The starting design was a 65-residue helical minibinder set against adenine phosphoribosyltransferase from Pediococcus pentosaceus. Every structure and binding outcome described here came from computation rather than experiment.

Target sequence: MTLDLHDYVASIQDFPEKGVTFRDISPLMENGEAYRQATNAIIKFARDKGVEMIVGPEARGFIVGCPVAYEMGIGFAPARKKGKLPRETVKATYGLEYGKSELYLQKDAIKPGQKVLITDDLLATGGTIAATIELVEKLGGIVVGTAFFIELKDLNGREKIKDYDTLSLMEY

Starting binder sequence: MSRLEELYEEMKKANNFEEVVDVIRKVIREVPEVSKHFLIELQSISFLFITQENVLDILEDFLGI

The two are predicted to dock like this:
């Protein structure tokens, strides 16, 4: 029997302010059947695209991507903020309306021509995922898809990644 | 020092979840030019990961530091 994964996302009303609904995926991660179902959907997506490597931005991309990499018998490489990765790295900078974000990937993490899936828990504005795509492509990897547990449709993050096949398991 | 810089320094001194949330609310209420985008960035981190460290990361991005 297939679970409705929306049942495993808590909605925190009026947080941090009145009128705001905050989404919490703790129940999804805490329930083994729900977590397995979510992970298996991404595994199928990855296998259908011949994925050879998983990349995920810190830290929630690891929660999504590491179980997929484990089950498929392939590797996982983290994208991390400045100063959190040893050895030589490449960086990507994504401009925010206020400020900028930087992400780093180890220079030897991806082989040229390697088929990469990028995973994260949430697709919001698309800035983090776009920066992660840039990192993979700088190393010569081929991003064959991106996958998320949740997409916040109102933030239009899909527009930044419209050229890539994208799986979202839940939409809000 | 800008108000956002002051609140960044206040966040560095937060000792528990309640104090972290207090500063979050101050940013939203007292720095209207960033409040909408700050809320968006907060929503991009799961509730489980609303921590001093992660909110400082957002503020550092906004300040360009």
């Amino acid at each position: 029997m297939t679970l409705d994964l929306h049942d495993y996302v808590a909605s925190i009303q009026d947080f941090p302010e009145k009128g705001v609904t905050f989404r919490d995926i703790s129940p999804l991660m805490e329930n083994g059947e729900a977590y397995r179902q979510a992970t298996n959907a991404i595994i199928k997506f990855a296998r259908d695209k011949g994925v050879e490597m998983i990349v995920g931005p810190e830290a929630r991309g690891f929660i999504v991507g590491c179980p997929v990499a484990y089950e498929m018998g392939i590797g996982f490489a983290p994208a991390r903020k400045k100063g959190k990765l040893p050895r030589e790295t490449v960086k990507a900078t994504y401009g925010l309306e206020y400020g900028k974000s930087e992400l780093y990937l180890q220079k030897d993490a991806i082989k040229p021509g390697q088929k990469v899936l990028i995973t994260d828990d949430l697709l919001a504005t698309g800035g983090t995922i776009a920066a992660t795509i840039e990192l993979v492509e700088k190393l010569g990897g081929i991003v064959v898809g991106t996958a998320f547990f949740i997409e916040l449709k109102d933030l239009n993050g899909r527009e930044k990644i419209k050229d890539y096949d994208t799986l979202s398991l839940m939409e809000y | 020092m800008s108000r956002l810089e002051e609140l960044y320094e206040e966040m560095k001194k937060a000792n528990n979840f309640e104090e972290v949330v207090d500063v979050i609310r101050k940013v939203i209420r007292e720095v209207p030019e960033v409040s909408k985008h700050f809320l968006i960035e907060l929503q991009s981190i799961s509730f489980l990961f609303i921590t001093q460290e992660n909110v400082l990361d957002i503020l550092e991005d906004f300040l360009g530091i």

The binder's second helix lay along the target loop carrying Phe15, Pro16 and Glu17, and its third ran from target Tyr98 past Phe22 to Arg60. The following loop placed binder Phe47 against target Ile12, Phe15, Phe22 and Asp24, while the fourth helix reached target Lys81 and the loop around Tyr98. Each step was made on the best design so far, the baseline.

The first step combined R29K and H37Q, and the variant was predicted to associate about as readily as the baseline. Lys29 dropped the salt bridge to target Glu17, and Gln37 only grazed target Glu97, where histidine had made a hydrogen bond. Neither polar link seemed essential, and the starting design stayed.

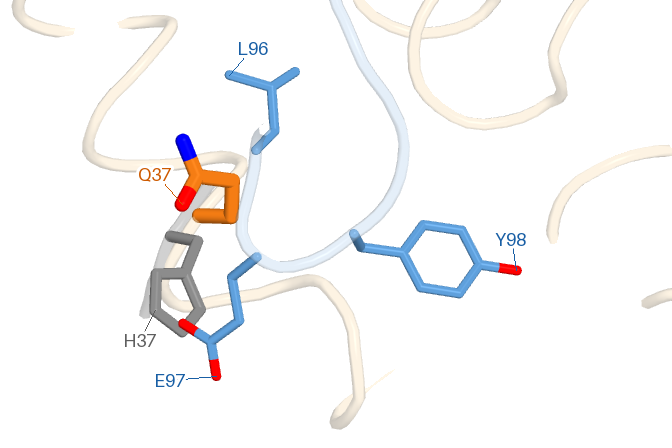
H37Q, with the old side chain in gray, the new one in orange, and target Leu96, Glu97 and Tyr98 in blue. Here and below, any dashes link polar atoms that lie close in one sampled model; a bond that most other predictions lack is treated as absent in the text.

With E41Q, the binder was modelled to grip the target about the same. Both side chains merely brushed target Leu96, so removing the charge apparently disturbed little. It was not kept.

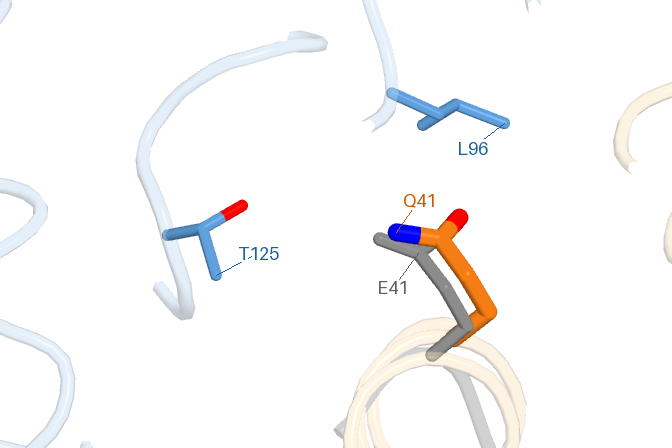
E41Q beside target Leu96 and Thr125.

Relative to the baseline, L39S with I40M made a poorer predicted binder. Leu39 had rested on target Pro16 and Val20, and Ile40 on target Leu155. The variant could not be placed reliably, so lost hydrophobic packing is only a plausible cause, and neither substitution can be singled out.

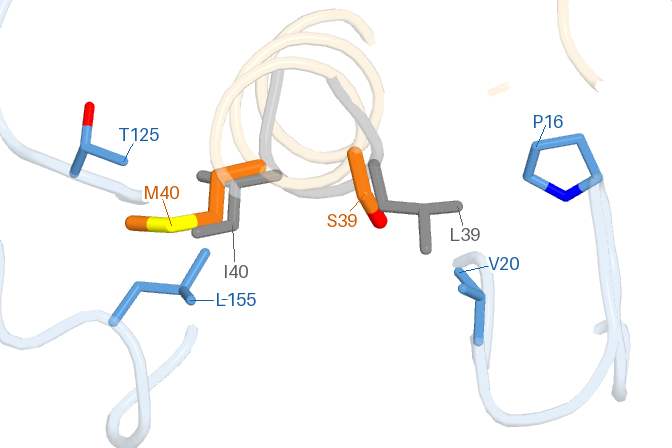
L39S and I40M with target Pro16, Val20, Thr125 and Leu155.

With S44W and F47Y, predicted binding held steady. Trp44 traded a backbone hydrogen bond to target Arg60 for packing against target Leu122 and Leu152. Tyr47 stayed on target Phe15 and Phe22 and added a backbone hydrogen bond to Asp24, but left Ile12. Some packing elsewhere also went. Gains and losses may have cancelled, and the baseline stood.

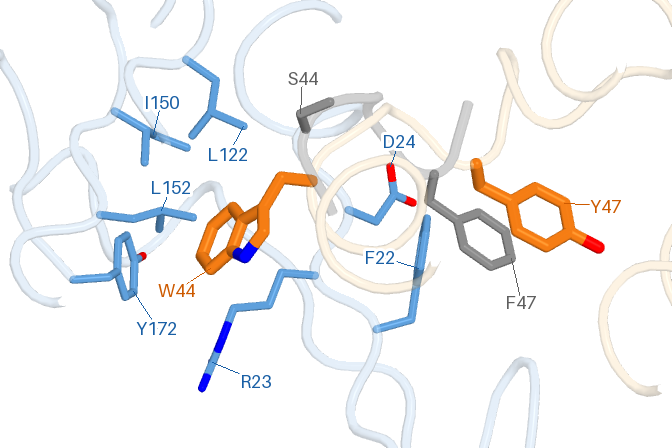
S44W and F47Y among target Phe22, Asp24, Leu122 and Leu152.

After E33D and F62M, the modelled complex formed about as readily. Asp33 retained the backbone hydrogen bond to target Tyr98 without the packing. Met62 only skimmed target Tyr98 and Gly99, whereas phenylalanine had leaned on Leu96 and Tyr98, and binder His37 released target Glu97. The contacts do not explain why this cost so little. Neither substitution was adopted.

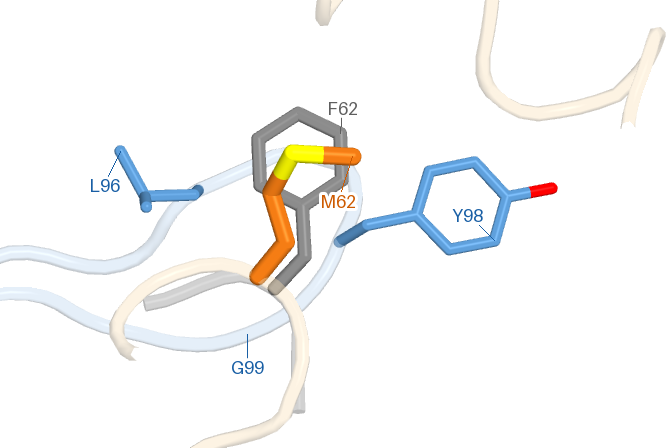
F62M near target Leu96, Tyr98 and Gly99.

For Q43R, the predicted outcome was a gain of affinity. Glutamine at this third-helix position had touched target Phe22. Arginine preserved that contact, reached target Leu155 and formed a salt bridge with target Asp154. Its long stem and charged tip probably suited a site with an acid beside hydrophobic side chains. Q43R entered the baseline.

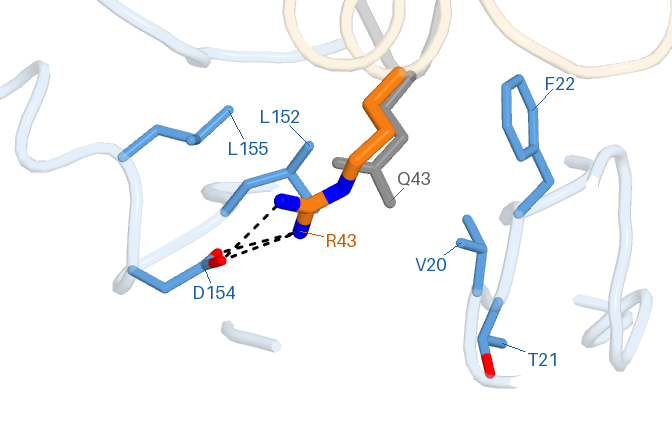
Q43R with target Phe22, Asp154 and Leu155.

The variant carrying F47I and F49L was expected to associate less readily than this new baseline. Ile47 lost target Ile12 and Phe22, along with a backbone hydrogen bond that Phe47 now made to target Arg23. Leu49 held target Arg60 but lost Ile63. Binder Leu42 and Arg43 also came off target Phe22, suggesting that the smaller loop side chains supported the patch less well.

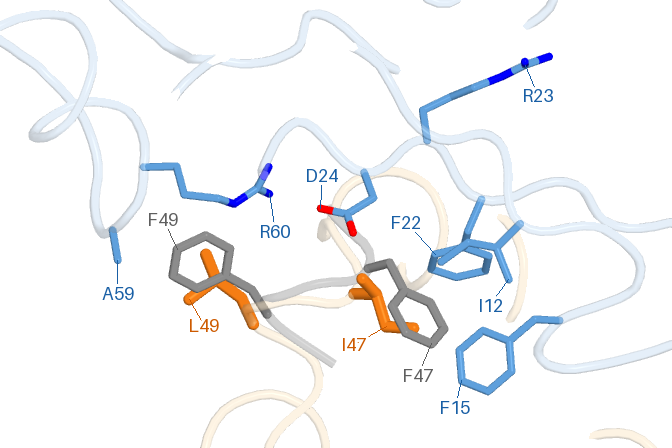
F47I and F49L with target Ile12, Phe15, Phe22 and Arg60.

With R25V and F47K, the computed grip was worse. Val25 could not reproduce arginine's hydrogen bond to the backbone of target Pro16. Lys47 still lay against target Ile12, Phe15 and Phe22, but lost Asp24 and the bond to Arg23. A charge in that hydrophobic patch was probably costly, though either substitution could have contributed.

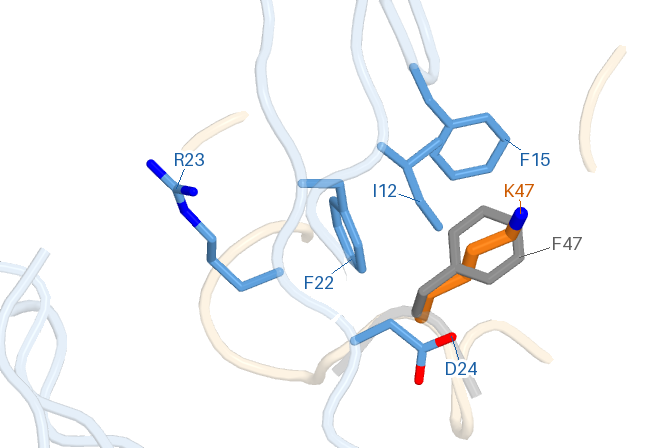
F47K among target Ile12, Phe15, Phe22, Arg23 and Asp24.

Compared with the baseline, H37D and F49M gave a poorer binder in the prediction. Asp37 lost histidine's contacts with target Glu97 and Tyr98, perhaps through repulsion between the acids. Met49, like leucine before it, retained target Arg60 but not Ile63.

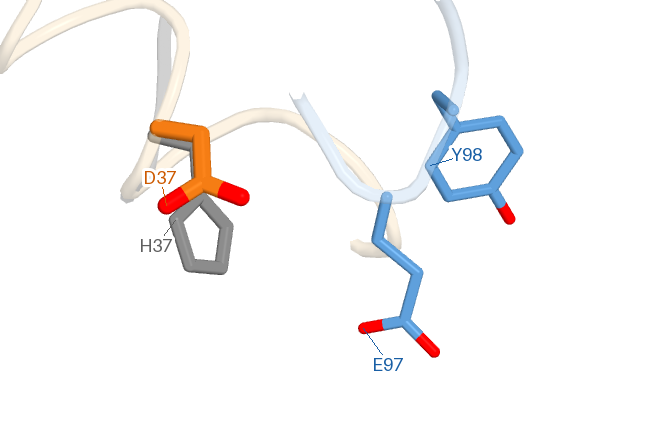
H37D beside target Glu97 and Tyr98.

With R29Y and E41K, predicted binding weakened. Neither new side chain held a steady contact, so the salt bridge to target Glu17 vanished, and binder Phe62 also slipped off target Leu96. That bridge had been lost earlier without penalty, so its absence alone seems an insufficient explanation.

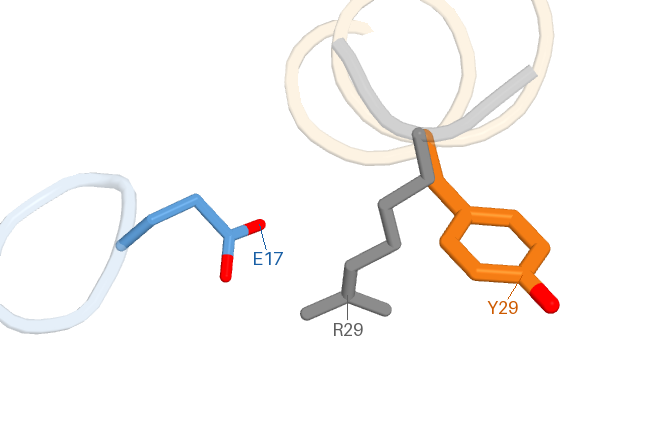
R29Y and target Glu17.

After S44G, the complex was computed to form about as readily. Glycine maintained the backbone hydrogen bond to target Arg60, which needs no side chain, and binder Ser46 gained a bond to the backbone of target Ile25. The baseline retained serine.

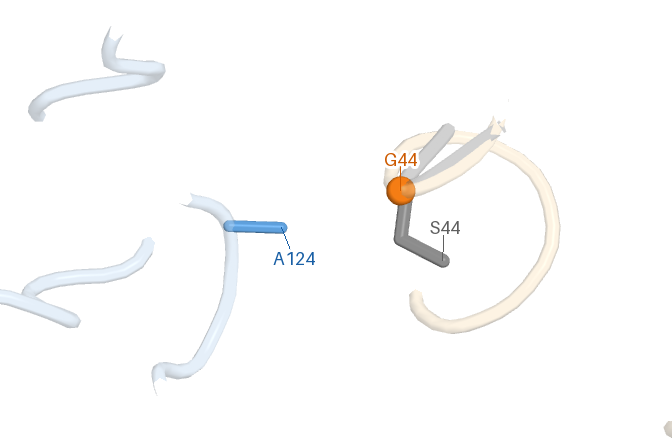
S44G near target Ala124.

For I28L, the prediction was essentially no change in affinity. Leu28 stayed on target Pro16 but left Glu17, and binder Arg29 lost its salt bridge, again suggesting that target Glu17 mattered little. The substitution was not carried forward.

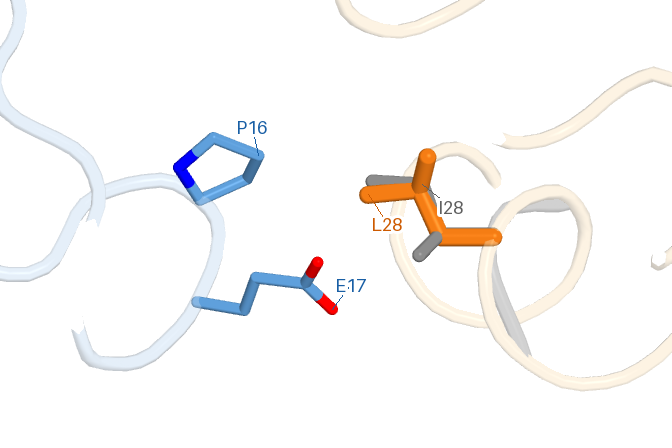
I28L beside target Pro16 and Glu17.

The E33L and L42D variant was predicted to associate far less readily, and no dependable bound arrangement emerged. In the baseline, binder Glu33 scarcely reached target Tyr98, while binder Leu42 sat on target Phe22. Forcing a carboxylate against that ring is the likelier cause, although it was not tested alone.

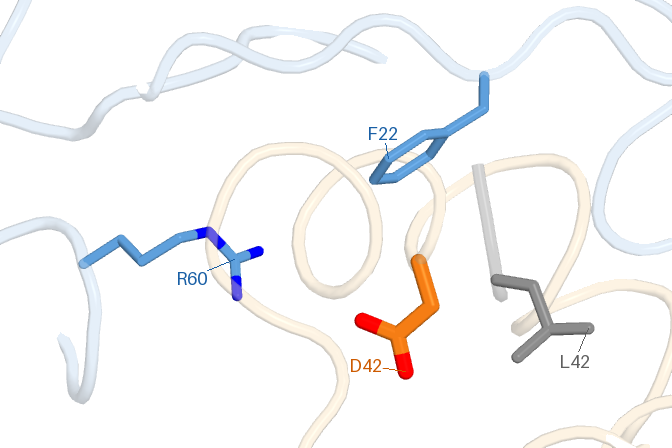
L42D with target Phe22 and Arg60.

With L42I alone, the binder was modelled to grip worse. Isoleucine met target Pro16 instead of Phe22, and binder Arg43 lost that ring too. New contacts elsewhere did not compensate. Hydrophobicity was apparently not enough here, since branching closer to the backbone changed the fit.

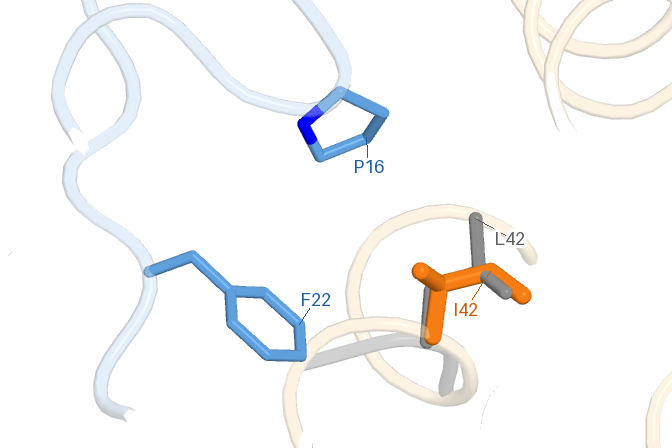
L42I with target Pro16 and Phe22.

Relative to the baseline, V34A and H37S made a better predicted binder. Ala34 still touched target Tyr98. Ser37 remained against target Glu97 and Tyr98, but its hydrogen bond now went to the Tyr98 backbone rather than to Glu97. Binder Glu33 and Glu41 settled onto target Tyr98 and Leu96, respectively, as though smaller side chains let the helix fit more snugly. Both substitutions joined the baseline, their separate shares unknown.

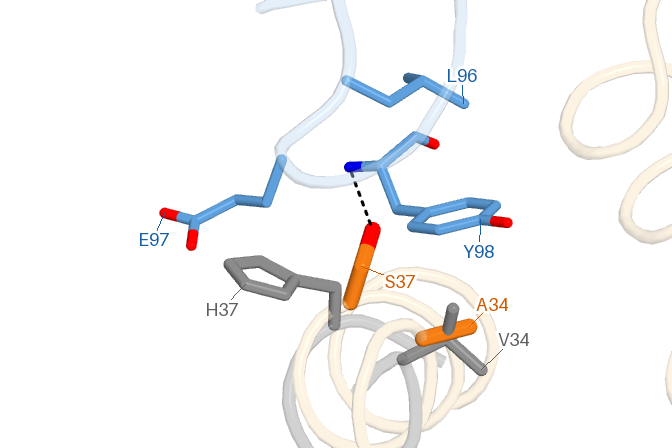
V34A and H37S with target Leu96, Glu97 and Tyr98.

With R43Q and F47K, computed binding weakened. Returning to glutamine removed the salt bridge to target Asp154 and the contact with Leu155. Lys47 retained phenylalanine's packing partners but lost the backbone bond to target Arg23, and binder Leu42 left target Phe22. Because this step undid an earlier gain, lysine's own cost remained uncertain.

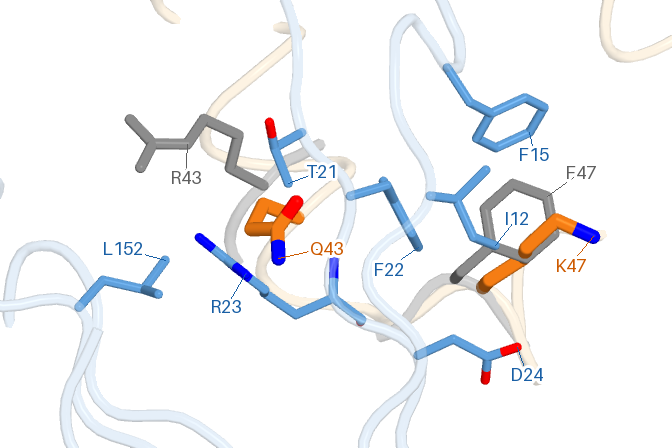
R43Q and F47K among target Phe15, Phe22, Arg23 and Leu152.

After S37I and F62M, the modelled complex formed less readily. Ile37 still touched target Glu97 and Tyr98 but had no hydroxyl to bond with the target backbone. Met62 held target Tyr98, while both it and binder Glu41 lost target Leu96. F62M had been tolerated in another pairing, which points tentatively toward position 37.

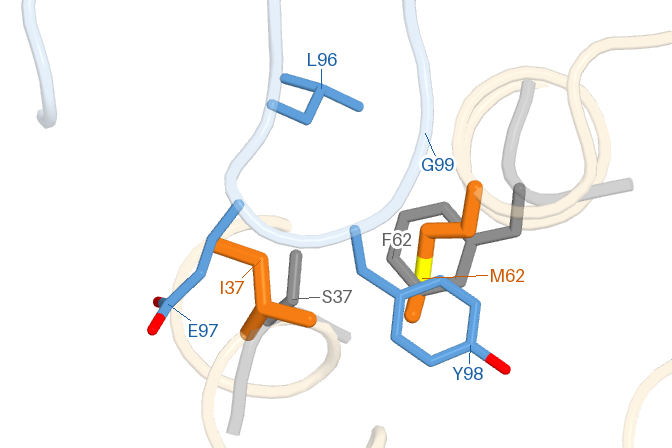
S37I and F62M along target Leu96, Glu97, Tyr98 and Gly99.

For S44G with L48S, the predicted outcome was a large gain of affinity. Leu48 had hardly engaged target Asp24 and Met29, whereas Ser48 hydrogen-bonded to target Asp24 and Ser26 and also bonded to Asp24 through its own backbone. Binder Ser46 joined in on Asp24 and binder Phe49 reached Met29, although binder Phe17 left target Phe15. Gly44 kept its bond to target Arg60. Since S44G alone had been neutral on an earlier baseline, serine's fit to this polar patch probably drove the gain, possibly helped by glycine's flexibility. Both were kept.

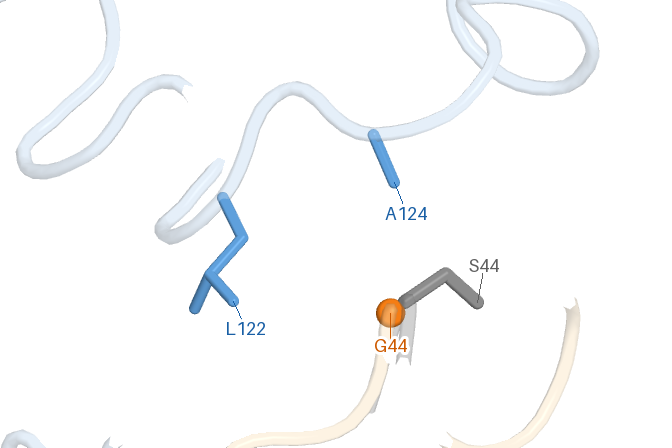
S44G near target Leu122 and Ala124.

The I40V and F47I variant was expected to associate less readily than that baseline. Val40 still met target Leu155, and Ile47 retained all of phenylalanine's partners. However, binder Ser48 lost its backbone bond to target Asp24, and binder Ile50 left target Phe15. Other packing appeared, so the contacts explain the decline only partly.

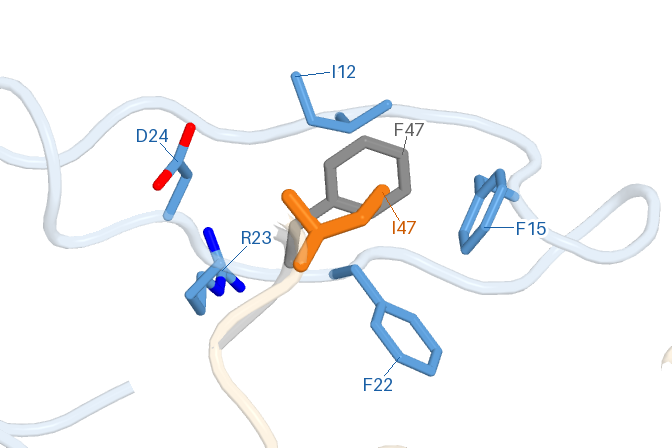
F47I among target Ile12, Phe15, Phe22, Arg23 and Asp24.

The best design overall carried V34A, H37S, Q43R, S44G and L48S, and was predicted to bind far better than the start, with a confidently modelled interface.

Final binder sequence: MSRLEELYEEMKKANNFEEVVDVIRKVIREVPEASKSFLIELRGISFSFITQENVLDILEDFLGI

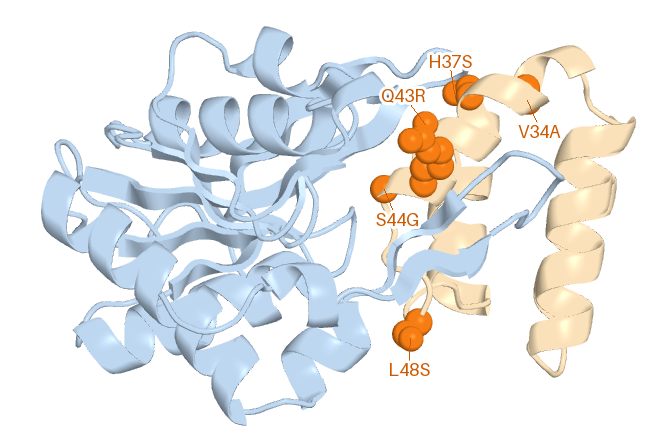
The whole final complex, with the target in pale blue, the binder in pale orange and the side chains that differ from the start as orange spheres.

Against this target, the predictions favored a hydrophobic center over target Phe15 and Phe22, with leucine at binder position 42 and an aromatic ring at 47, flanked by binder Leu39, Ile40 and Phe49. Around it they favored well-matched polar groups: arginine at 43 for target Asp154, and serine at 48 for target Asp24 and Ser26, accompanied by glycine at 44. Facing target Tyr98, they preferred the small pair of alanine at 34 and serine at 37, while the salt bridge to target Glu17 appeared dispensable. They argued against isoleucine at 42 and, on the less certain evidence of paired substitutions, against an acid at 37 or 42, isoleucine at 37, serine at 39, and giving up the ring at 47 or 49.